User: The binder covers a surface of strands, loops and helices on the YbjN domain-containing protein from Methanocorpusculum sp.

Target: MTETDMERIITTIRRYFDRKLKYEHRFDEKNQVIYFSVNPPICELHFTGTMLTVTGEIIPAMGADEKNIREAALYLAHLNNYLKYGNLTINGEGCVAIVVHQNCRGMQDIPEEIIEDICQFMQATFFQFSGSIHDIILGFSDASAEIAQLKERENGQQE

Starting binder, a 78-residue miniprotein: MPFKEVIRLIFYILFKIIDLIKLAEFYYEVIIDDPDKDLKRIIKSFLEEASNIIDEIEELVDELEKEVKKVEKEEKKS

The predicted pose of the binder on its target:
């Protein structure tokens, strides 16, 4: 997989955003990064080696308490058991993100359906979990409480 | 603590305001990145996304008012 192949795939993705997916984007040509919004979150898309990495922000760096960062990490570890597509990450500063890695090795072109699925995943994951993640980071909840709420929703199957 | 839920709601509103500011910064960068883009379309997209955040803020403000009334009712009992 060549650098020219990666640039072609990036150009194809930009066309999908412009024509069919209706997401506004900005392109950093020097670093080959697409920035876009899926209403929400705001996302970055770029190649790491042959992997297309898409990252959507949930929690920025904000000086969160270390205890709350650890609680959020426990919650995210639990949530990652349910994710079929990507994963949730947290760093030492408490930045929480949704990450998808798409293997593009051997691809000459990327199907629109893959990009659409990534965007839908970003939007759905943010909508479903951002509130609970914020509560934990701010110290208004903890991992066990939020995990219990998830289990209650699964068992109740109401609404 | 009788103010815990009030404080929580204030922080949620602050986060939604931060989200709105970040959205505005993103759309500003979209506009200056390519001056040939359809400005009318870009502004419409921004307004649709911003409207969703504003609706969430309105819901949070309504909840905040209810929680403040609960605190006021308890203070009258003392």
């Amino acid at each position: 997989m060549t650098e020219t192949d990666m640039e072609r795939i990036i150009t194809t993705i930009r066309r999908y955003f412009d024509r069919k997916l209706k997401y506004e984007h900005r392109f950093d040509e020097k670093n080959q990064v697409i920035y876009f919004s899926v209403n929400p979150p705001i996302c970055e898309l770029h190649f790491t080696g042959t992997m297309l990495t898409v990252t959507g922000e949930i929690i920025p760096a904000m000086g969160a308490d270390e205890k709350n960062i650890r609680e959020a990490a426990l919650y995210l570890a639990h949530l990652n058991n349910y994710l079929k597509y990507g994963n949730l990450t947290i760093n030492g500063e408490g930045c929480v993100a949704i990450v998808v890695h798409q293997n593009c090795r051997g691809m000459q072109d990327i199907p629109e359906e893959i990009i659409e699925d990534i965007c839908q995943f970003m939007q759905a994951t943010f909508f479903q979990f951002s509130g609970s993640i914020h509560d934990i980071i701010l110290g208004f909840s903890d991992a066990s409480a939020e995990i219990a709420q998830l289990k209650e929703r699964e068992n109740g199957q109401q609404e | 603590m009788p103010f815990k839920e009030v404080i929580r709601l204030i922080f949620y509103i602050l986060f939604k305001i931060i989200d709105l500011i970040k959205l505005a910064e993103f759309y500003y960068e979209v506009i200056i990145d390519d001056p040939d883009k359809d400005l009318k379309r870009i502004i419409k997209s921004f307004l649709e996304e911003a409207s969703n955040i504003i609706d969430e803020i309105e819901e949070l403000v309504d909840e905040l008012e209810k929680e403040v009334k609960k605190v006021e009712k308890e203070e009258k009992k003392s």

How does it sit there?

Reply: Its first helix supplies most of the contacts, joined by a loop and the second helix. All structures and effects on binding here are computed, not measured.

User: What happens in the first round, with binder mutations p.Arg8Glu and p.Tyr12Phe?

Reply: The pair is predicted to be very harmful, and no reliable bound arrangement emerges. Arg8 in the first helix forms a salt bridge with target Asp135, to which Tyr12 hydrogen-bonds. Reversing the charge and removing the hydroxyl could undo both links. The starting design remains the current lead.

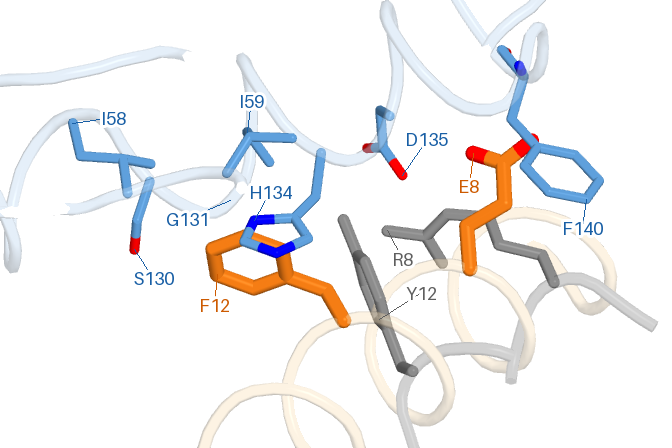
Mutations p.Arg8Glu and p.Tyr12Phe are overlaid on the starting pose near target His134, Asp135 and Phe140, with old side chains gray, new ones orange and target residues blue. Dashes in these pictures mark polar contacts in a single prediction; the text follows the consensus of the predictions, so the two can differ.

User: What about p.Tyr12Asn?

Reply: It comes out ahead in the prediction and becomes the current lead. Asparagine gives up tyrosine's packing and its hydrogen bond to the backbone of target Gly131, but still bonds to Asp135. A small polar group apparently suffices here.

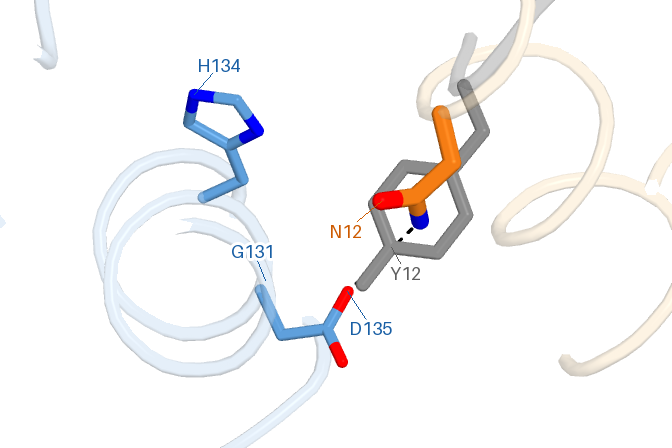
Mutation p.Tyr12Asn is shown with target Gly131, His134 and Asp135.

User: And p.Lys4Arg, p.Asp19Tyr and p.Val30Ile together?

Reply: The modelled interaction gets stronger, so all three are kept. Along the first helix, Arg4 still leans on target Phe140 and adds a hydrogen bond to the Gly139 backbone. Tyr19 rests against target Pro40 and Ile42, where aspartate only grazed Phe126. Ile30 turns a glancing touch on target Glu24, His25 and Arg26 into packing. Longer reach may help, but the credit cannot be divided.

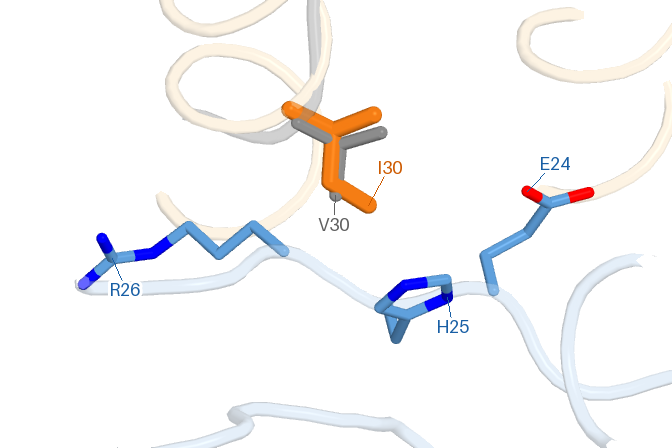
Mutation p.Val30Ile is shown with target Glu24, His25 and Arg26.

User: How do p.Phe11Tyr, p.Asp33Glu and p.Glu48Lys fare?

Reply: They come out far behind in the prediction. Tyr11 keeps phenylalanine's contacts with target Leu138 and Phe140, Glu33 keeps the salt bridge to target Arg26, and position 48 makes no lasting contact either way. Binder Lys37 loses its backbone bond to target His25, but that hardly explains so large a drop.

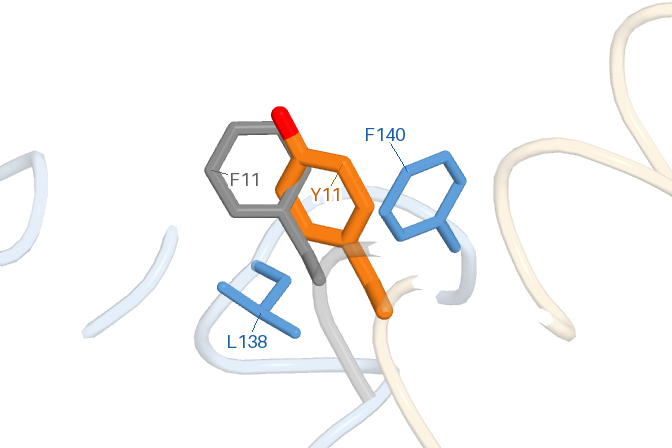
Mutation p.Phe11Tyr is shown with target Leu138 and Phe140.

User: What does p.Asp33Glu do alone?

Reply: It is predicted to be harmless, with no gain, so the current lead stays. At the end of the first helix, the salt bridge to target Arg26 gives way to packing. The previous drop therefore probably involves Tyr11, Lys48 or the combination.

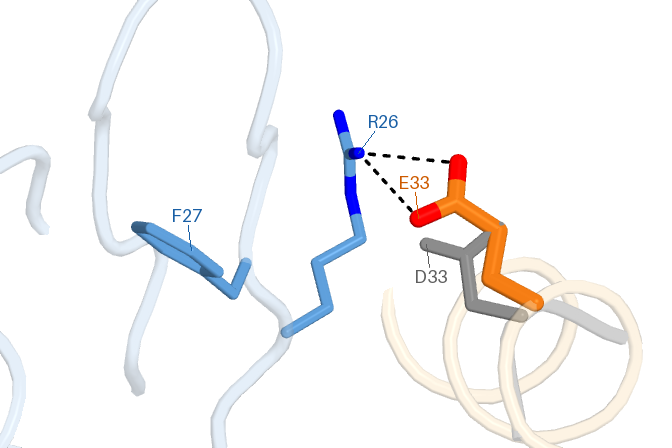
Mutation p.Asp33Glu is shown with target Arg26 and Phe27.

User: What about p.Phe11His with p.Phe26Asn?

Reply: The modelled interaction gets much weaker, with no dependable pose. In the current lead, Phe11 covers target Leu138 and Phe140, while Phe26 lies on target Tyr35, Phe36, Ser37 and Ile42. Polar replacements plausibly suit these largely hydrophobic patches poorly, though neither is tested alone.

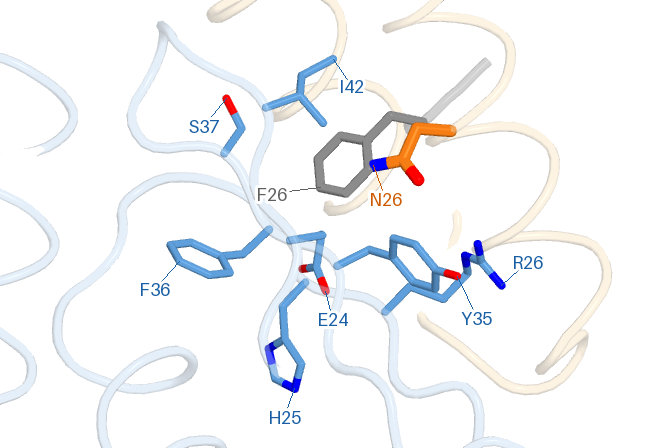
Mutation p.Phe26Asn is shown with target Tyr35, Phe36, Ser37 and Ile42.

User: And p.Phe11Trp with p.Lys22Val?

Reply: The prediction comes out level, and neither is kept. Tryptophan preserves the packing on target Leu138 and Phe140, suggesting room for a larger ring. Val22, midway along the first helix, loses lysine's salt bridge to target Glu57 and only brushes target Ile42. Opposing effects could be cancelling.

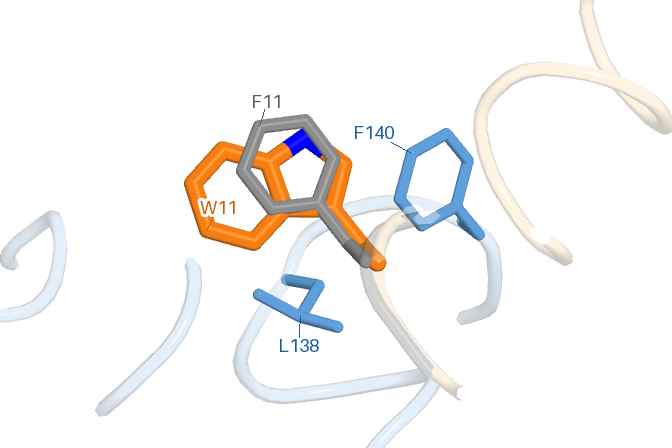
Mutation p.Phe11Trp is shown with target Leu138 and Phe140.

User: How about p.Arg4Ser and p.Lys22Leu?

Reply: This pair is predicted to be harmful. Serine loses arginine's hold on target Gly139 and Phe140, leucine cannot pair with target Glu57, and binder Asp33 loses its bridge to target Arg26. The accumulated losses may be responsible.

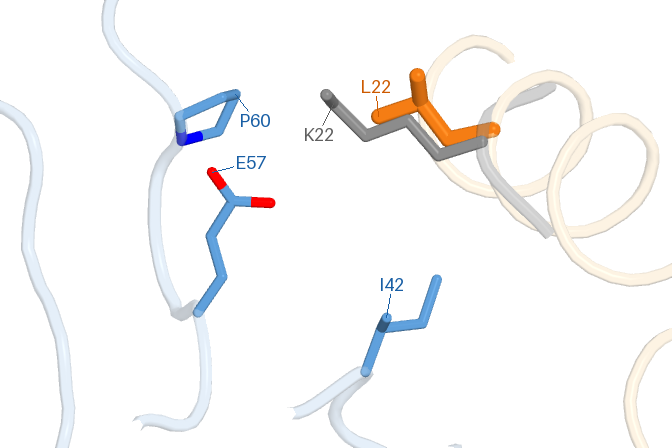
Mutation p.Lys22Leu is shown with target Ile42, Glu57 and Pro60.

User: What comes of p.Arg4Tyr, p.Phe26Leu and p.Ile42Arg?

Reply: The modelled interaction is about unchanged, so the current lead stands. Tyr4 only skims target Phe140, and Leu26 keeps target Tyr35 and Phe36 but leaves Ser37 and Ile42. On the second helix, binder Arg42 forms a salt bridge with target Glu24, which isoleucine scarcely reached, perhaps offsetting the losses.

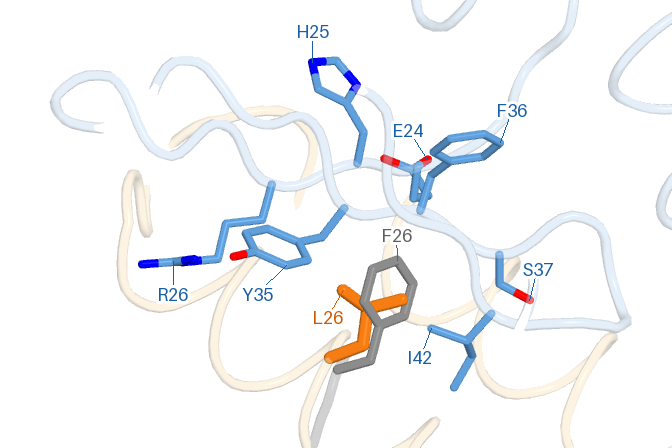
Mutation p.Phe26Leu is shown with target Tyr35, Phe36, Ser37 and Ile42.

User: And p.Ile7Leu with p.Asp33Glu?

Reply: Together they are predicted to be helpful, and both enter the current lead. Leu7 touches target Phe140 as isoleucine does. Glu33 trades the salt bridge for packing on target Arg26 and Phe27 and a hydrogen bond to the Phe27 backbone. Since Glu33 alone is neutral, the gain probably needs leucine, perhaps for its shape or its preference for helices.

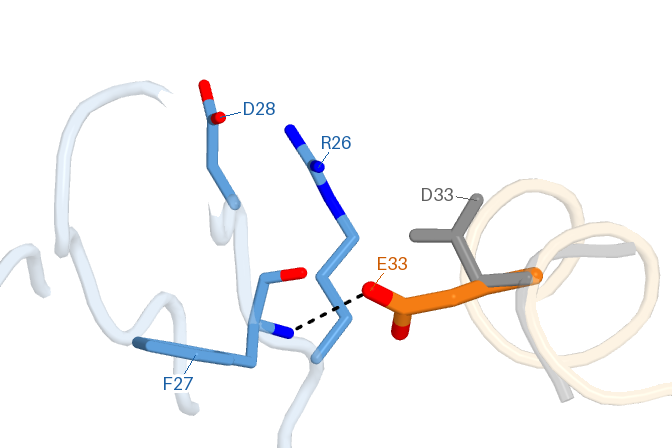
Mutation p.Asp33Glu is shown with target Arg26, Phe27 and Asp28.

User: What does p.Asp34Glu do?

Reply: It comes out far behind in the prediction. Neither acid at this loop position holds a steady target contact. Elsewhere, binder Phe15 leaves target Ile137, and binder Tyr19 loses packing on target Pro41 and Ile42 while new polar contacts appear. The binder may shift, but local contacts offer no explanation.

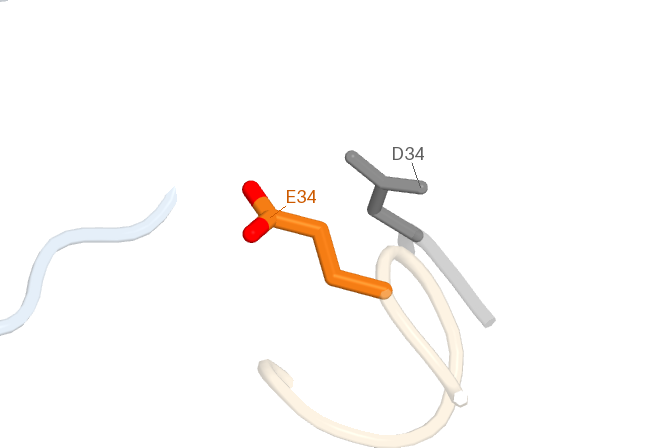
Mutation p.Asp34Glu is shown with no target residue close enough to draw.

User: And p.Phe15His?

Reply: The modelled interaction gets far weaker. From the first helix, Phe15 nestles among target Ile59, Met62, His134, Ile137 and Leu138. Histidine loses both isoleucines, and binder Arg41 and Ser45 let go of target Glu24. The smaller, more polar ring probably fills this greasy site poorly.

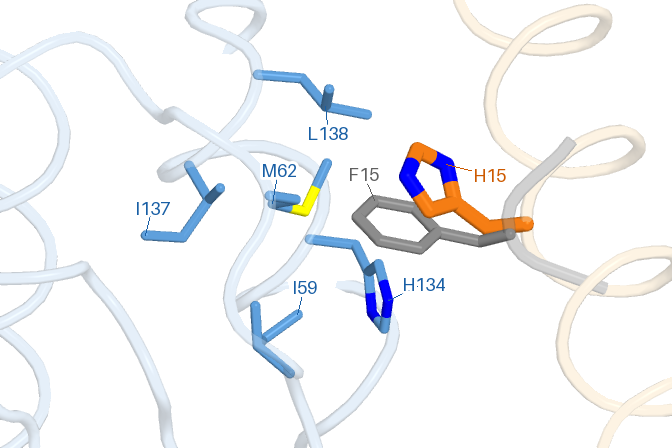
Mutation p.Phe15His is shown with target Ile59, Met62, His134, Ile137 and Leu138.

User: What about p.Glu49Lys?

Reply: It is predicted to be harmless but no better, and is not kept. On the second helix, either residue rests on target Asn39 and hydrogen-bonds to Ser37, lysine through that residue's backbone. These partners are uncharged, which may be why reversing the charge matters little.

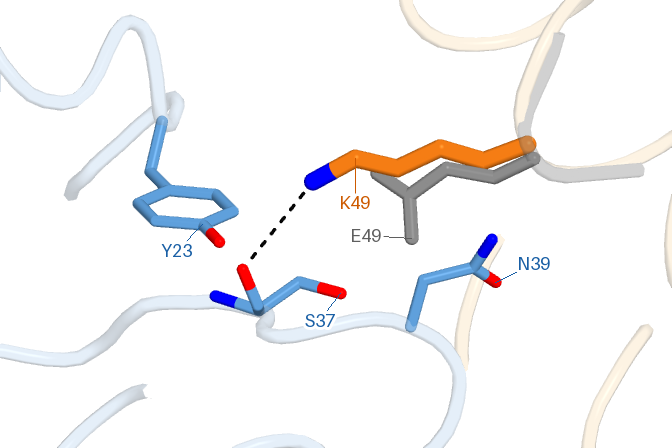
Mutation p.Glu49Lys is shown with target Tyr23, Ser37 and Asn39.

User: How do p.Ile10Ala and p.Asp34Glu fare together?

Reply: They come out ahead in the prediction and join the current lead. Position 10, in the first helix, has no steady target contact before or after. Glu34, unlike aspartate, now forms a salt bridge with target Arg14, lies against Arg26 and bonds to the Phe27 backbone. Since Glu34 alone is predicted to be very harmful, Ala10 may let the binder settle differently, though the contacts do not show how.

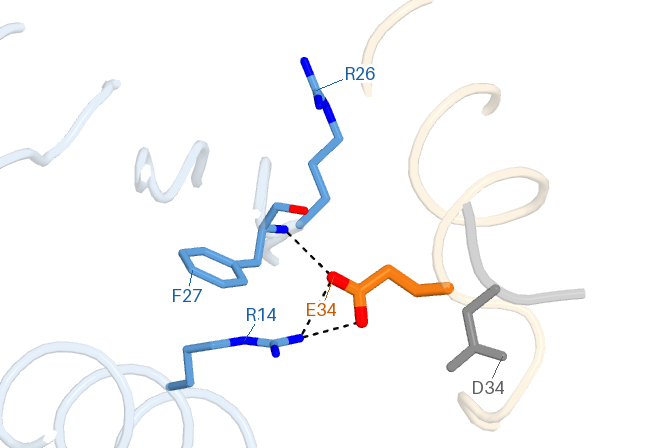
Mutation p.Asp34Glu is shown with target Arg14, Arg26 and Phe27.

User: And p.Asn12Gln, p.Glu29Gln and p.Arg41Phe?

Reply: The modelled interaction gets weaker. Gln12 keeps the bond to target Asp135 and adds one to the Gly131 backbone. Gln29 and Phe41 still touch target Arg26 and Glu24, respectively, but lose their salt bridges. Removing those charges is a plausible cause, though it is not isolated.

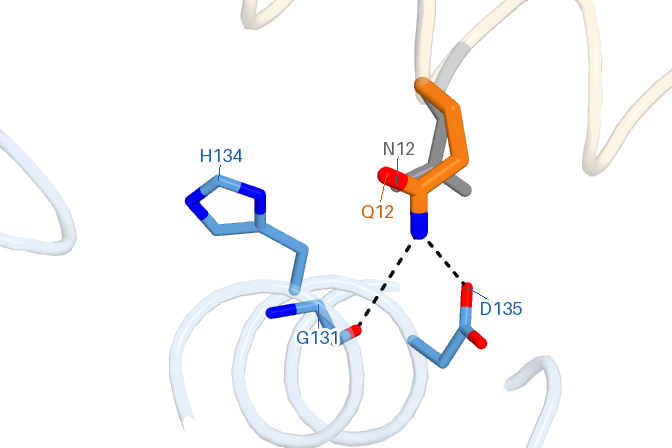
Mutation p.Asn12Gln is shown with target Gly131, His134 and Asp135.

User: What about p.Lys22Tyr, p.Glu34Asp and p.Arg41His?

Reply: The set is predicted to be very harmful. Tyr22 loses the salt bridge to target Glu57, the shorter Asp34 loses its hold on target Arg14, Arg26 and Phe27, and His41 offers target Glu24 a hydrogen bond in place of a salt bridge. Dropping these charge pairs together probably adds up.

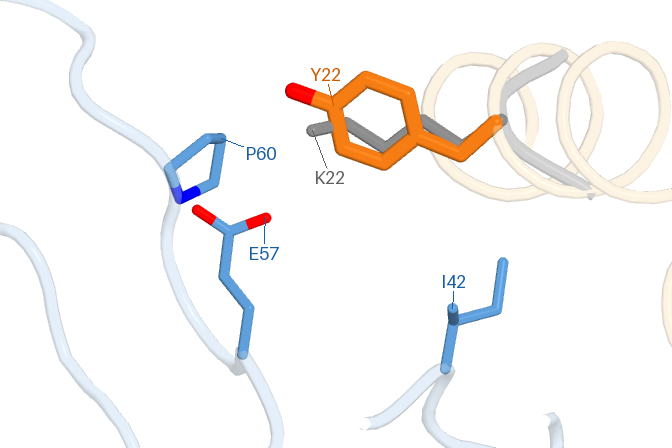
Mutation p.Lys22Tyr is shown with target Ile42, Glu57 and Pro60.

User: And p.Arg8Glu with p.Asn52Arg?

Reply: The prediction puts them far behind. Glu8 still touches target Phe140 but sets a negative charge beside Asp135, where arginine forms a salt bridge. Arg52 gains a hydrogen bond to target Asn39, where asparagine has no steady partner. Repulsion would fit both rounds containing Glu8, although it never appears alone.

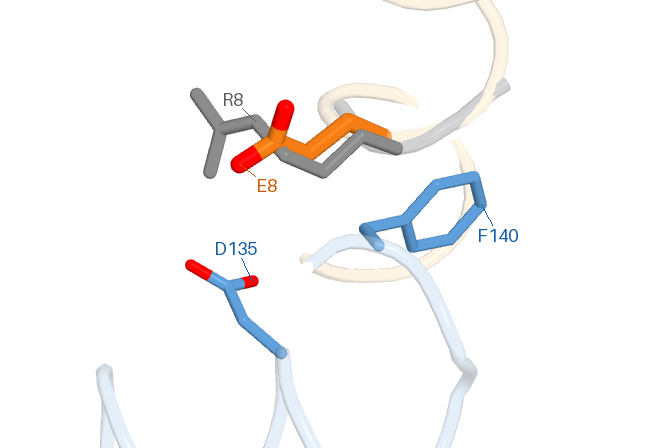
Mutation p.Arg8Glu is shown with target Asp135 and Phe140.

User: Which design is best overall?

Reply: The current lead, which has a confidently modelled interface and comes out far ahead of the start in the prediction. It carries p.Lys4Arg, p.Ile7Leu, p.Ile10Ala, p.Tyr12Asn, p.Asp19Tyr, p.Val30Ile, p.Asp33Glu and p.Asp34Glu.

Its sequence: MPFREVLRLAFNILFKIIYLIKLAEFYYEIIIEEPDKDLKRIIKSFLEEASNIIDEIEELVDELEKEVKKVEKEEKKS

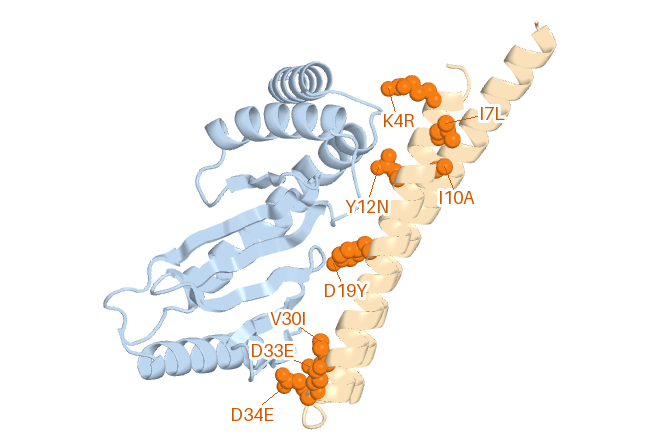
The final complex shows the target in pale blue, the binder in pale orange and side chains that differ from the start as orange spheres.

User: What does this target want from a binder?

Reply: The predictions favor a hydrophobic stripe along the first helix: binder Leu7 and Phe11 at target Phe140, Phe15 in the site around Ile59 and Ile137, Tyr19 against Pro40 and Ile42, Phe26 on Tyr35 and Phe36, and Ile30 by His25.

Around it they favor matched polar groups: binder Arg4 at the target Gly139 backbone, Arg8 and a compact Asn12 at Asp135, Lys22 at Glu57, Arg41 at Glu24, and Glu29 and Glu33 at Arg26. Binder Glu34 reaches target Arg14 and is favored only alongside Ala10, while position 49 accepts either charge.

They argue against histidine at binder position 15 and, from combined mutations, against more polar residues at 11 and 26, an acid at 8, and removing several salt bridges at once.